The starting design was a 70-residue helical minibinder against a stress protein from Actinotalea. Its second and third helices lay across a mostly helical stretch of the target, with nonpolar contacts in the middle and an acidic target residue toward either end.

Target sequence: MSAQIIHVVLVRWAATAAPDVVARFDAAARVVRETIPGVLEVAHGPSVSVENLEQGYDYALHVRFADAAARDAYLPHPSHVPLAELIVANAETFVVFDLAVGDAS

Starting binder: SERIAEEYKKRFEEFAEQLPEDKRKKYEKIVEYFVQRIERAVERNPGISEETIRGWWQGLLDYLKEKFSQ

In silico complex, binder last:
């Protein structure tokens, strides 16, 4: 049985980020969801935490994959390239964290 | 997949020669990042078809040519 993968990206937008970066991000994320095999869920948005513990990260992307192979194929996928570049071009910093789920029980 | 990678790496290098130096450095970092992702996906998933692998390489090349042509 293959575990699902949750791919989490936390982003701190640069002060110089394009004013429409979030709108462009949303459009690119929808393309990812619609076209890349094995992508089960895509969610993204600003922090709504009430704990004041974001450490300066103000935006998140969450992608759930059917398995590790789907995650591996996503990373180079042509539909993912524009999404990833929006982060690279507009983030001051970002972190990536992947976890396996679905086999814990 | 090694032949496909060599074909595309040459094409990436040829396009890089057309770019001004400041754009070339940014371009080459992006190429290196995604090349590594393609090669790792192939290494971890040996059953992937050549058609799929070629699509990854061609899609990256097409995107970068459009992005860096202006």
């Amino acid at each position: 049985m293959s575990a699902q993968i949750i791919h989490v990206v936390l982003v701190r937008w640069a002060a110089t980020a394009a004013p429409d970066v979030v709108a462009r991000f949303d459009a690119a994320a929808r393309v990812v969801r619609e076209t890349i095999p094995g992508v089960l869920e895509v969610a993204h948005g600003p922090s709504v935490s009430v704990e004041n513990l974001e450490q300066g990260y103000d935006y998140a992307l969450h992608v759930r994959f059917a398995d590790a192979a789907a995650r591996d194929a996503y990373l180079p996928h042509p539909s993912h390239v524009p999404l990833a570049e929006l982060i690279v071009a507009n983030a001051e910093t970002f972190v990536v964290f992947d976890l396996a789920v679905g086999d814990a029980s | 997949s090694e032949r496909i990678a060599e074909e595309y790496k040459k094409r990436f290098e040829e396009f890089a020669e057309q770019l001004p130096e400041d754009k070339r450095k940014k371009y080459e970092k992006i190429v290196e990042y995604f090349v590594q992702r393609i090669e790792r996906a192939v290494e971890r998933n040996p059953g992937i078809s050549e058609e799929t692998i070629r699509g990854w390489w061609q899609g990256l090349l097409d995107y970068l040519k459009e992005k860096f042509s202006q």

All structures and effects described here were computed for the modelled interface, and none was measured. Every swap was made in the binder, and each mutant was compared with the template, meaning the best design up to that point.

The first mutant was Ile30Leu + Asn45Ser. Ile30, in helix 2, only grazed target Glu85, while the loop residue Asn45 hydrogen-bonded to target Asp72. The prediction was essentially unchanged, and the starting design remained the template. Leu30 settled against target Glu85 and Val88, but Ser45 did not keep the hydrogen bond, so the effects may have cancelled or both been small.

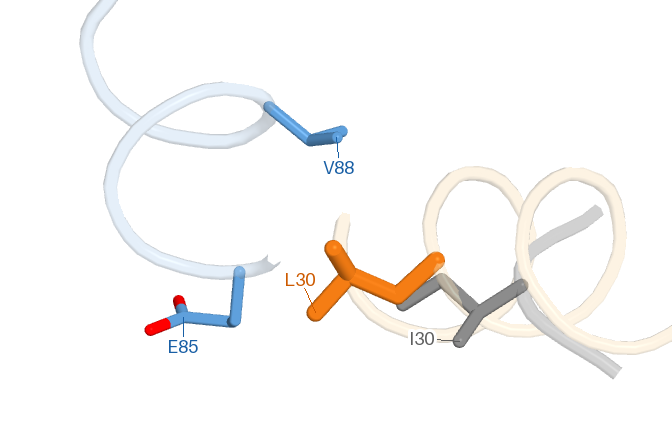
Ile30Leu beside target Glu85 and Val88, with the old side chain gray, the new one orange and target residues blue. Here and below, any dashes link polar atoms that lie close in one sampled model; only those that persist from model to model count as bonds in the text.

In Arg37Lys + Leu60Phe, the old arginine in helix 2 had rested on target Leu75, and the leucine in helix 3 on target Val81. This came out level with the template. Both replacements kept those partners, although the Asn45 hydrogen bond disappeared. Each swap preserved the side chain's character, positive or hydrophobic, which may be why little changed.

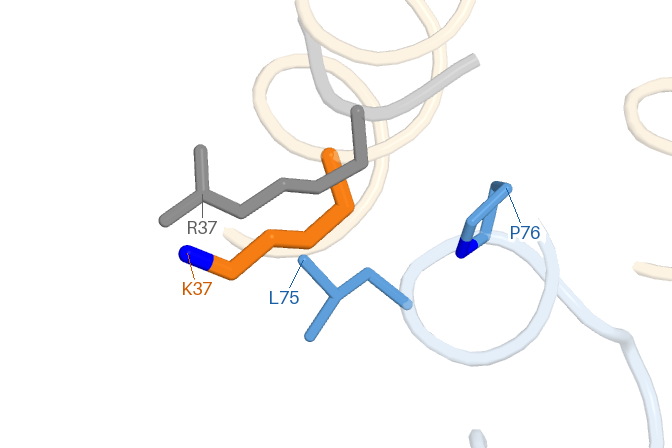
Arg37Lys with target Leu75 and Pro76.

Arg37Leu + Tyr63Phe paired another swap over target Leu75 with one in helix 3, where Tyr63 covered target Val81, Pro82 and Glu85 and hydrogen-bonded to that glutamate. The result was a large predicted gain, and this became the template. Leu37 still met Leu75, and Phe63 covered the same patch without the hydrogen bond. Binder Arg44 was no longer near the like charge of target Arg71, and Asn45 lost its hydrogen bond. Shedding a charge and a hydroxyl plausibly made this greasy surface cheaper to bury, though neither swap was tested alone.

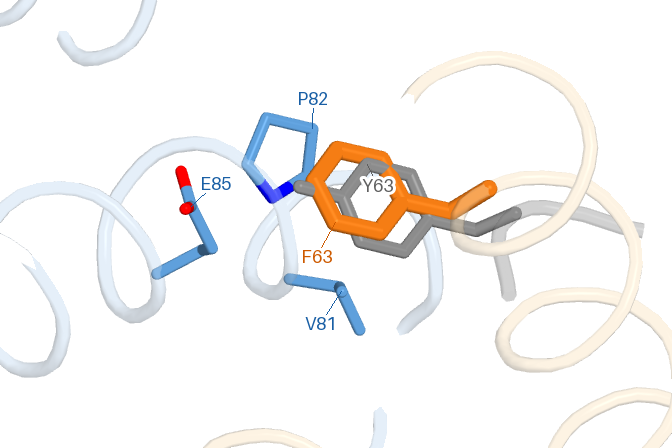
Tyr63Phe over target Val81, Pro82 and Glu85.

Next came Phe34Met + Phe68Tyr. In the template, Phe34 touched target Val81, Ala84 and Glu85, and Phe68 had no lasting contact. A predicted gain followed, and both swaps were carried forward. Met34 touched only Val81, while the Tyr68 hydroxyl hydrogen-bonded to Glu85, whose salt bridge with binder Lys67 was lost. Binder Ile30, Tyr33 and Leu60 gained contacts with target Val88, Ala84 and Val81, respectively. The flexible methionine may have let its neighbors settle closer, or the new hydrogen bond may have mattered more.

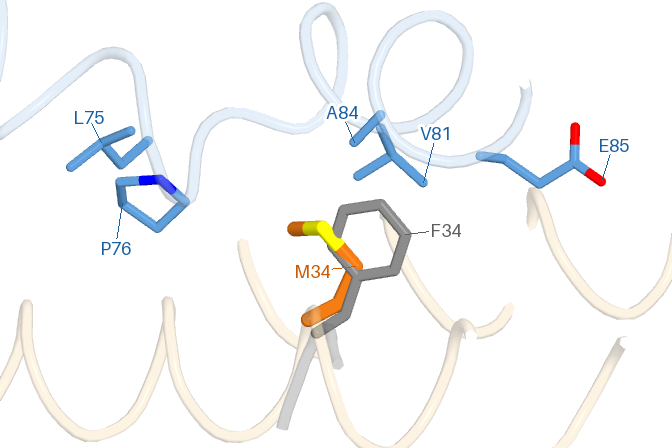
Phe34Met among target Leu75, Pro76, Val81, Ala84 and Glu85.

Ile30Arg + Lys67Gln + Tyr68Phe altered the region around target Glu85. Ile30 had lain against it and target Val88, Tyr68 had hydrogen-bonded to it, and Lys67 had sat near the like-charged target Arg24. The predicted loss was large, so the template stayed. Arg30 formed a salt bridge with Glu85, but Gln67 and Phe68 made no stable contact, and binder Lys29 and Tyr33 came away from Val88. The new ion pair apparently could not make up for the lost hydrogen bond and packing.

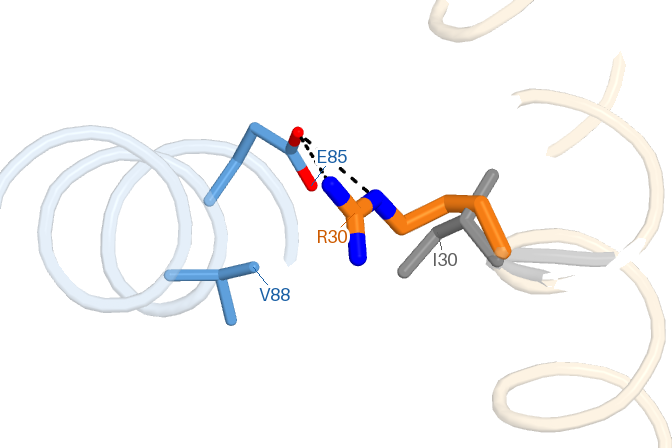
Ile30Arg with target Glu85 and Val88, the old binder superimposed on the new pose.

Ala41Leu + Phe63Gln + Lys67His replaced the alanine against target Pro76, the ring over target Val81, Pro82 and Glu85, and the lysine near target Arg24. This too gave a large predicted loss. Leu41 reached target Asp72 and Leu75 as well as Pro76, but Gln63 kept only Val81 and His67 just brushed Glu85. Binder Met34 and Ile38 lost their hold on Val81 and Pro76, suggesting that the bulkier leucine propped helix 2 away from the surface.

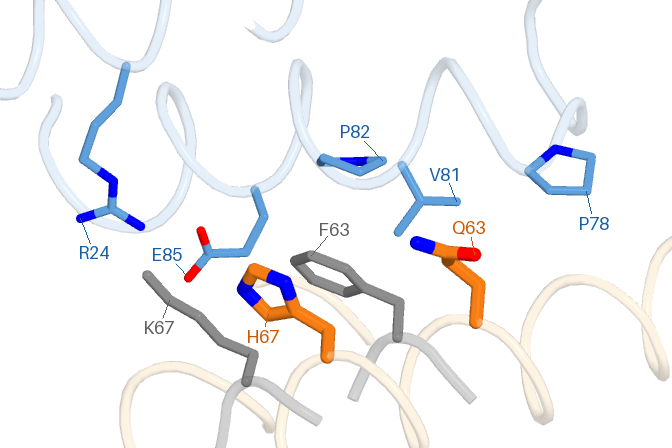
Phe63Gln and Lys67His with target Arg24, Pro78, Val81, Pro82 and Glu85.

In Lys29Phe + Ile38Phe + Leu60Met, the outgoing residues had touched target Val88, Pro76 and Val81, in that order. The mutant fell far behind the template in the prediction. Both phenylalanines kept the old partners, but Met60 hardly reached Val81, and binder Tyr33 left target Ala84. Other helix 2 residues gained contacts with target Ala84 and Ala89, so the rings may have nudged the helix into a poorer fit, though the contacts do not settle it.

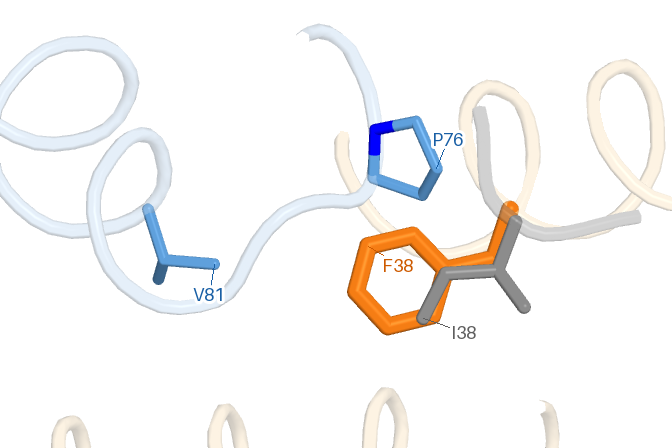
Ile38Phe beside target Pro76 and Val81.

Lys26His + Ile30Tyr changed a lysine that skimmed target Ala89 and the isoleucine on target Glu85 and Val88. A large predicted loss resulted. His26 hydrogen-bonded to Glu85, Tyr30 hydrogen-bonded to the backbone of target Val81, and binder Lys67 regained its salt bridge. However, binder Tyr68 lost its hydrogen bond, and Tyr33 and Leu60 lost contact with target Ala84 and Val81. The new polar contacts seem to have displaced more useful ones.

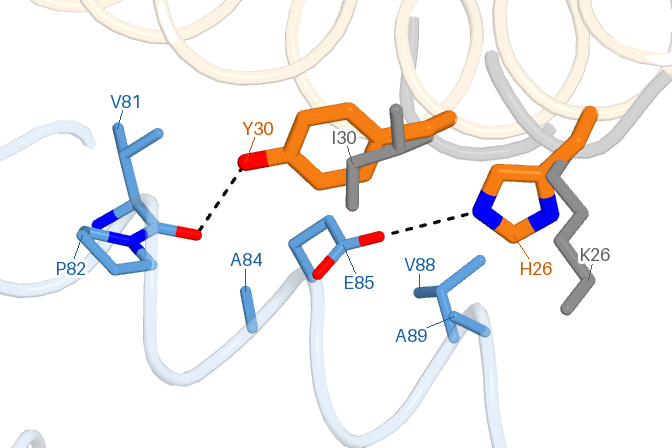
Ile30Tyr and Lys26His with target Val81, Pro82, Ala84, Glu85, Val88 and Ala89.

The following mutant was Lys29Tyr + Trp56Tyr + Leu60Phe, at positions that met target Val88, Pro76 and Val81, respectively. It was dropped after a large predicted loss. The tyrosines held the same partners, but Phe60 made only glancing contact with Val81, and binder Tyr33 and Ile38 slipped off target Ala84 and Pro76. Looser central packing is a possible cause. Phe60 had been tolerated in the starting background, so any cost it carried probably depended on its neighbors.

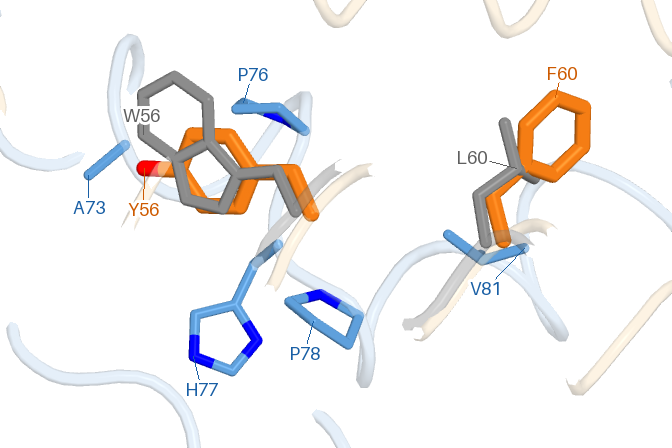
Trp56Tyr and Leu60Phe near target Ala73, Pro76, His77, Pro78 and Val81.

Lys29Ser + Arg44Asn + Phe63Ser shortened side chains across the site. Lys29 had leaned on target Val88, and Phe63 on target Val81, Pro82 and Glu85. Arg44 had lain against target Asp72, forming a salt bridge and a hydrogen bond to its backbone. Here the predicted loss was again large. Ser29 scarcely reached Val88, Asn44 held nothing, and Ser63 kept only Val81. The short polar replacements presumably could not span the gaps, and no new contact compensated.

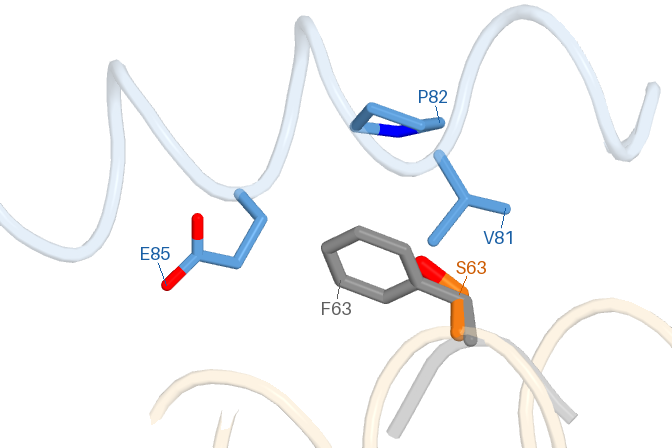
Phe63Ser facing target Val81, Pro82 and Glu85.

With Leu37Gln + Gly55Ser + Phe63Gln, the residues replaced were the leucine on target Leu75, a glycine at the fringe of target Pro78, and that same phenylalanine. The prediction showed no real gain or loss, and the template was kept. Gln37 and Ser55 made only faint contact, but Gln63 lay against target Val81 and Pro82 and hydrogen-bonded to the Pro78 backbone. Binder Met34 and Leu64 also picked up target Pro76 and Val81. Position 63 could evidently do without a ring, perhaps when a satisfied polar group and nearby packing made up for it.

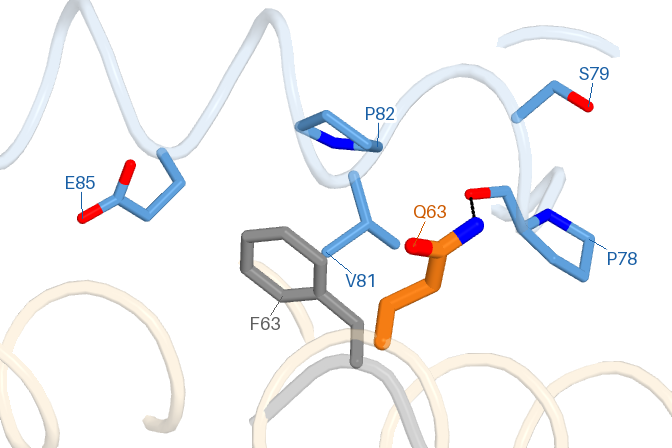
Phe63Gln with target Pro78, Ser79, Val81, Pro82 and Glu85.

Ala41Leu + Phe63Met revisited the alanine on target Pro76 and the ring over target Val81, Pro82 and Glu85. The pair brought a large predicted loss. Leu41 again spread onto target Asp72 and Leu75, while Met63 touched target Pro78 and Val81. As with the earlier Leu41 mutant, binder Met34 and Ile38 lost their contacts, and this time Arg44 also packed less against Asp72. The repeat supports crowding at position 41, although position 63 changed on both occasions.

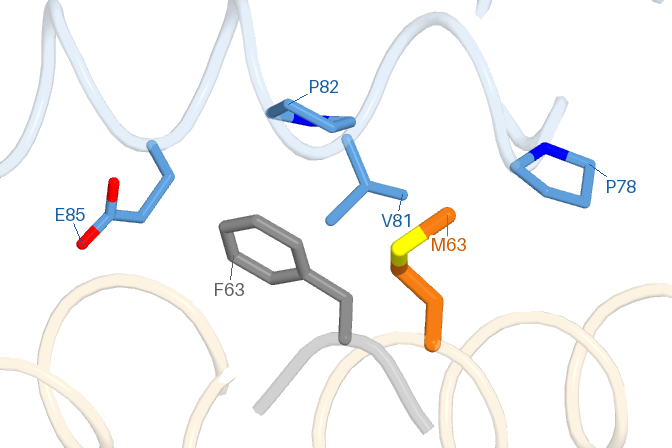
Phe63Met with target Pro78, Val81, Pro82 and Glu85.

Phe63Met + Tyr68His replaced both the ring over target Val81, Pro82 and Glu85 and the tyrosine hydrogen-bonded to Glu85. The outcome was a large predicted loss. Met63 retained only Val81, and the shorter His68 was almost out of reach of Glu85. Binder Lys67 re-formed its salt bridge, but that apparently did not replace the ring's coverage and the tyrosine's hydrogen bond.

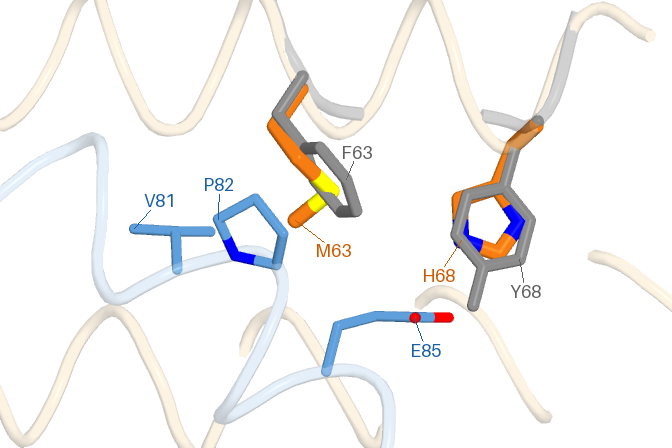
Phe63Met and Tyr68His beside target Val81, Pro82 and Glu85.

In Leu37Asn + Trp56Tyr, the old residues had rested on target Leu75 and Pro76, respectively. The predicted effect was neutral, leaving the template in place. Asn37 stayed against Leu75 and hydrogen-bonded to its backbone, and Tyr56 still covered Pro76. This suggests that position 37 accepted a neutral polar side chain, and that Tyr56 alone was unlikely to explain the earlier loss in which it featured.

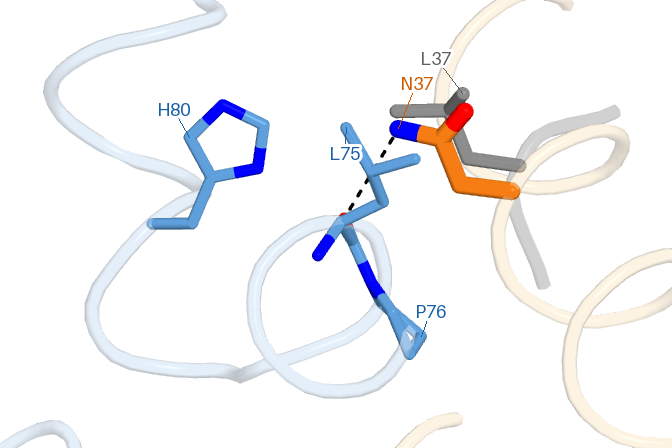
Leu37Asn next to target Leu75, Pro76 and His80.

Then came Ile30Leu + Lys67Arg + Ser69Gly. Ile30 had touched target Glu85 and Val88, Lys67 had been close to target Arg24, and the loop residue Ser69 had no regular partner. This produced a predicted gain and became the new template. Leu30 now lay against target Ala84 and Glu85, and binder Lys26 settled onto target Ala89, while Gly69 made no contact. Arg67 remained near Arg24 but formed a salt bridge with Glu85, and binder Tyr68 kept its hydrogen bond. Arginine's long reach and broad charged group may have allowed both interactions at once, though the swaps were not separated.

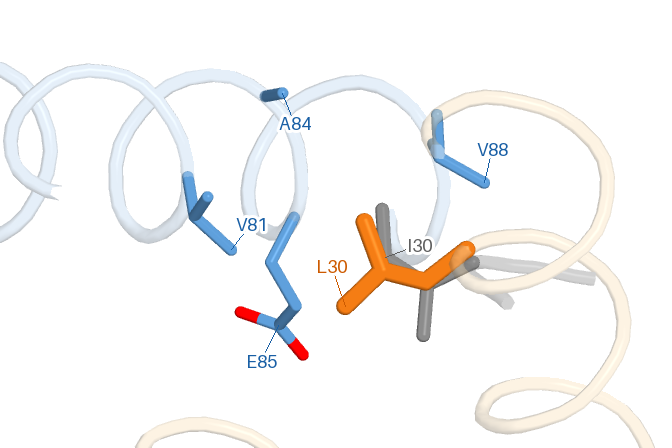
Ile30Leu with target Val81, Ala84, Glu85 and Val88.

Glu7Thr + Glu28Asn exchanged glutamates in helices 1 and 2, neither in sustained contact with the target. The prediction hardly moved, and the swaps were not kept. The new residues also stayed clear of the target, which probably explains it.

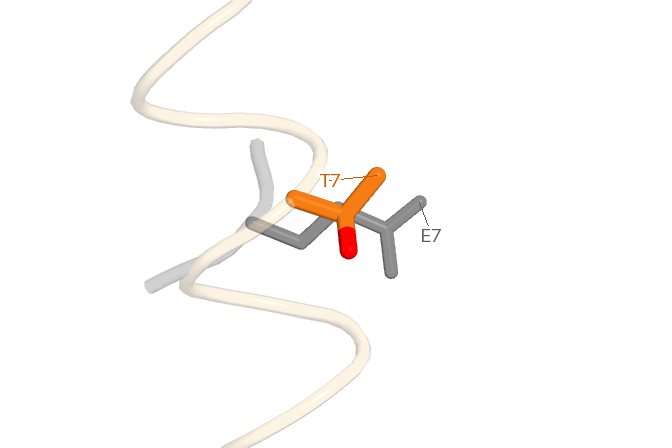
Glu7Thr, with no target residue near enough to draw.

Tyr33Pro + Leu60Phe + Phe63His involved the middle of the site. Tyr33 had spanned target Ala84, Val88 and Phe94, Leu60 had met target Val81, and Phe63 had covered Val81, Pro82 and Glu85. The predicted loss was large, and the mutant could not be placed reliably on the target, so its contacts are unknown. Proline lacks the backbone NH that a helix needs and may have disrupted helix 2, besides removing a broad contact. The other swaps could also have contributed.

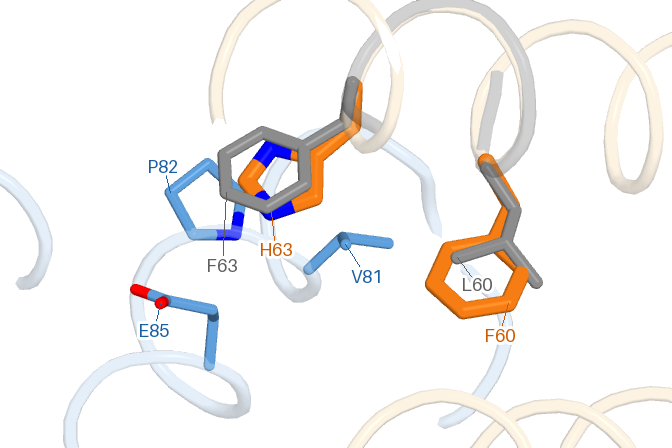
Phe63His and Leu60Phe with target Val81, Pro82 and Glu85, the mutant superimposed on the earlier design's pose.

Pro20Thr + Lys26Ala changed a loop proline away from the interface and the lysine on target Ala89. No appreciable gain or loss was predicted, so the template stood. Neither new residue held the target, but binder Lys29 gained a hydrogen bond to the backbone of target Val88. The Ala89 contact was probably minor or easily compensated.

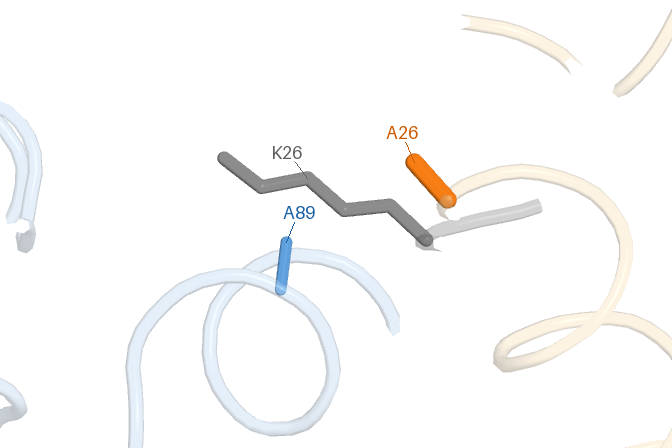
Lys26Ala near target Ala89.

In Glu14Ala + Ile53Val, the old residues belonged to helices 1 and 3 and had no persistent target partners. The mutant was predicted to be on a par with the template and was not adopted. Its new side chains likewise lay outside the interface, where they presumably had little influence.

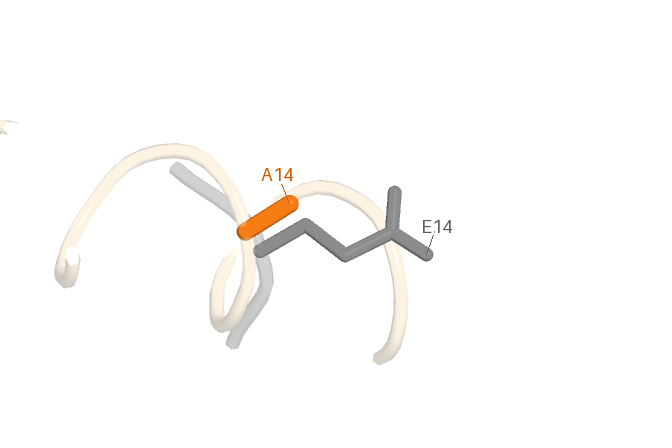
Glu14Ala, with no target residue within drawing distance.

The best design overall was therefore the template carrying Ile30Leu + Phe34Met + Arg37Leu + Tyr63Phe + Lys67Arg + Phe68Tyr + Ser69Gly. It showed a large predicted gain over the start and had a confidently modelled interface.

Final binder: SERIAEEYKKRFEEFAEQLPEDKRKKYEKLVEYMVQLIERAVERNPGISEETIRGWWQGLLDFLKERYGQ

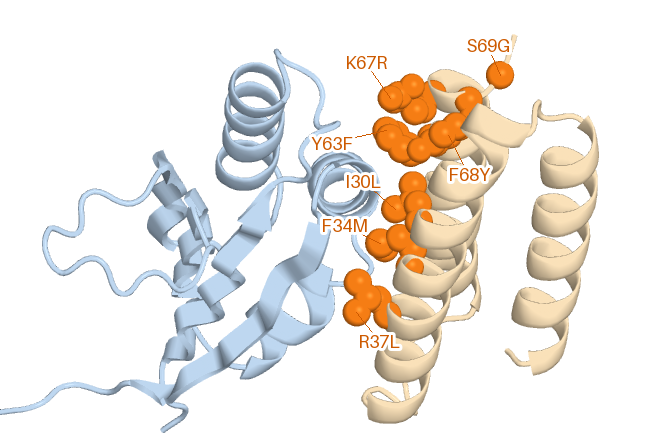
The final complex, with the target pale blue, the binder pale orange and side chains that differ from the start as orange spheres.

For this target, the predictions favored close, largely nonpolar packing along Leu75, Pro76, Val81, Pro82, Ala84 and Val88. On binder helix 2, that meant Leu30, Tyr33, Met34, Ile38 and a small Ala41, with an uncharged residue at 37, where leucine, glutamine and asparagine all appeared workable. On helix 3, it meant an aromatic at 56, Leu60 and Phe63, although glutamine at 63 held level in a mutant where it found a backbone hydrogen bond. The favored polar anchors were binder Arg44 on target Asp72, and binder Arg67 and Tyr68 together on target Glu85.

The predictions argued against bulk at binder position 41, aromatics at 29 and 38, arginine or tyrosine at 30, proline at 33, methionine or serine at 63, and giving up Arg44 or Tyr68. Each of these came with other swaps, so the individual blame is inferred. More generally, an added hydrogen bond or salt bridge did not bring a predicted gain when the central packing loosened along with it.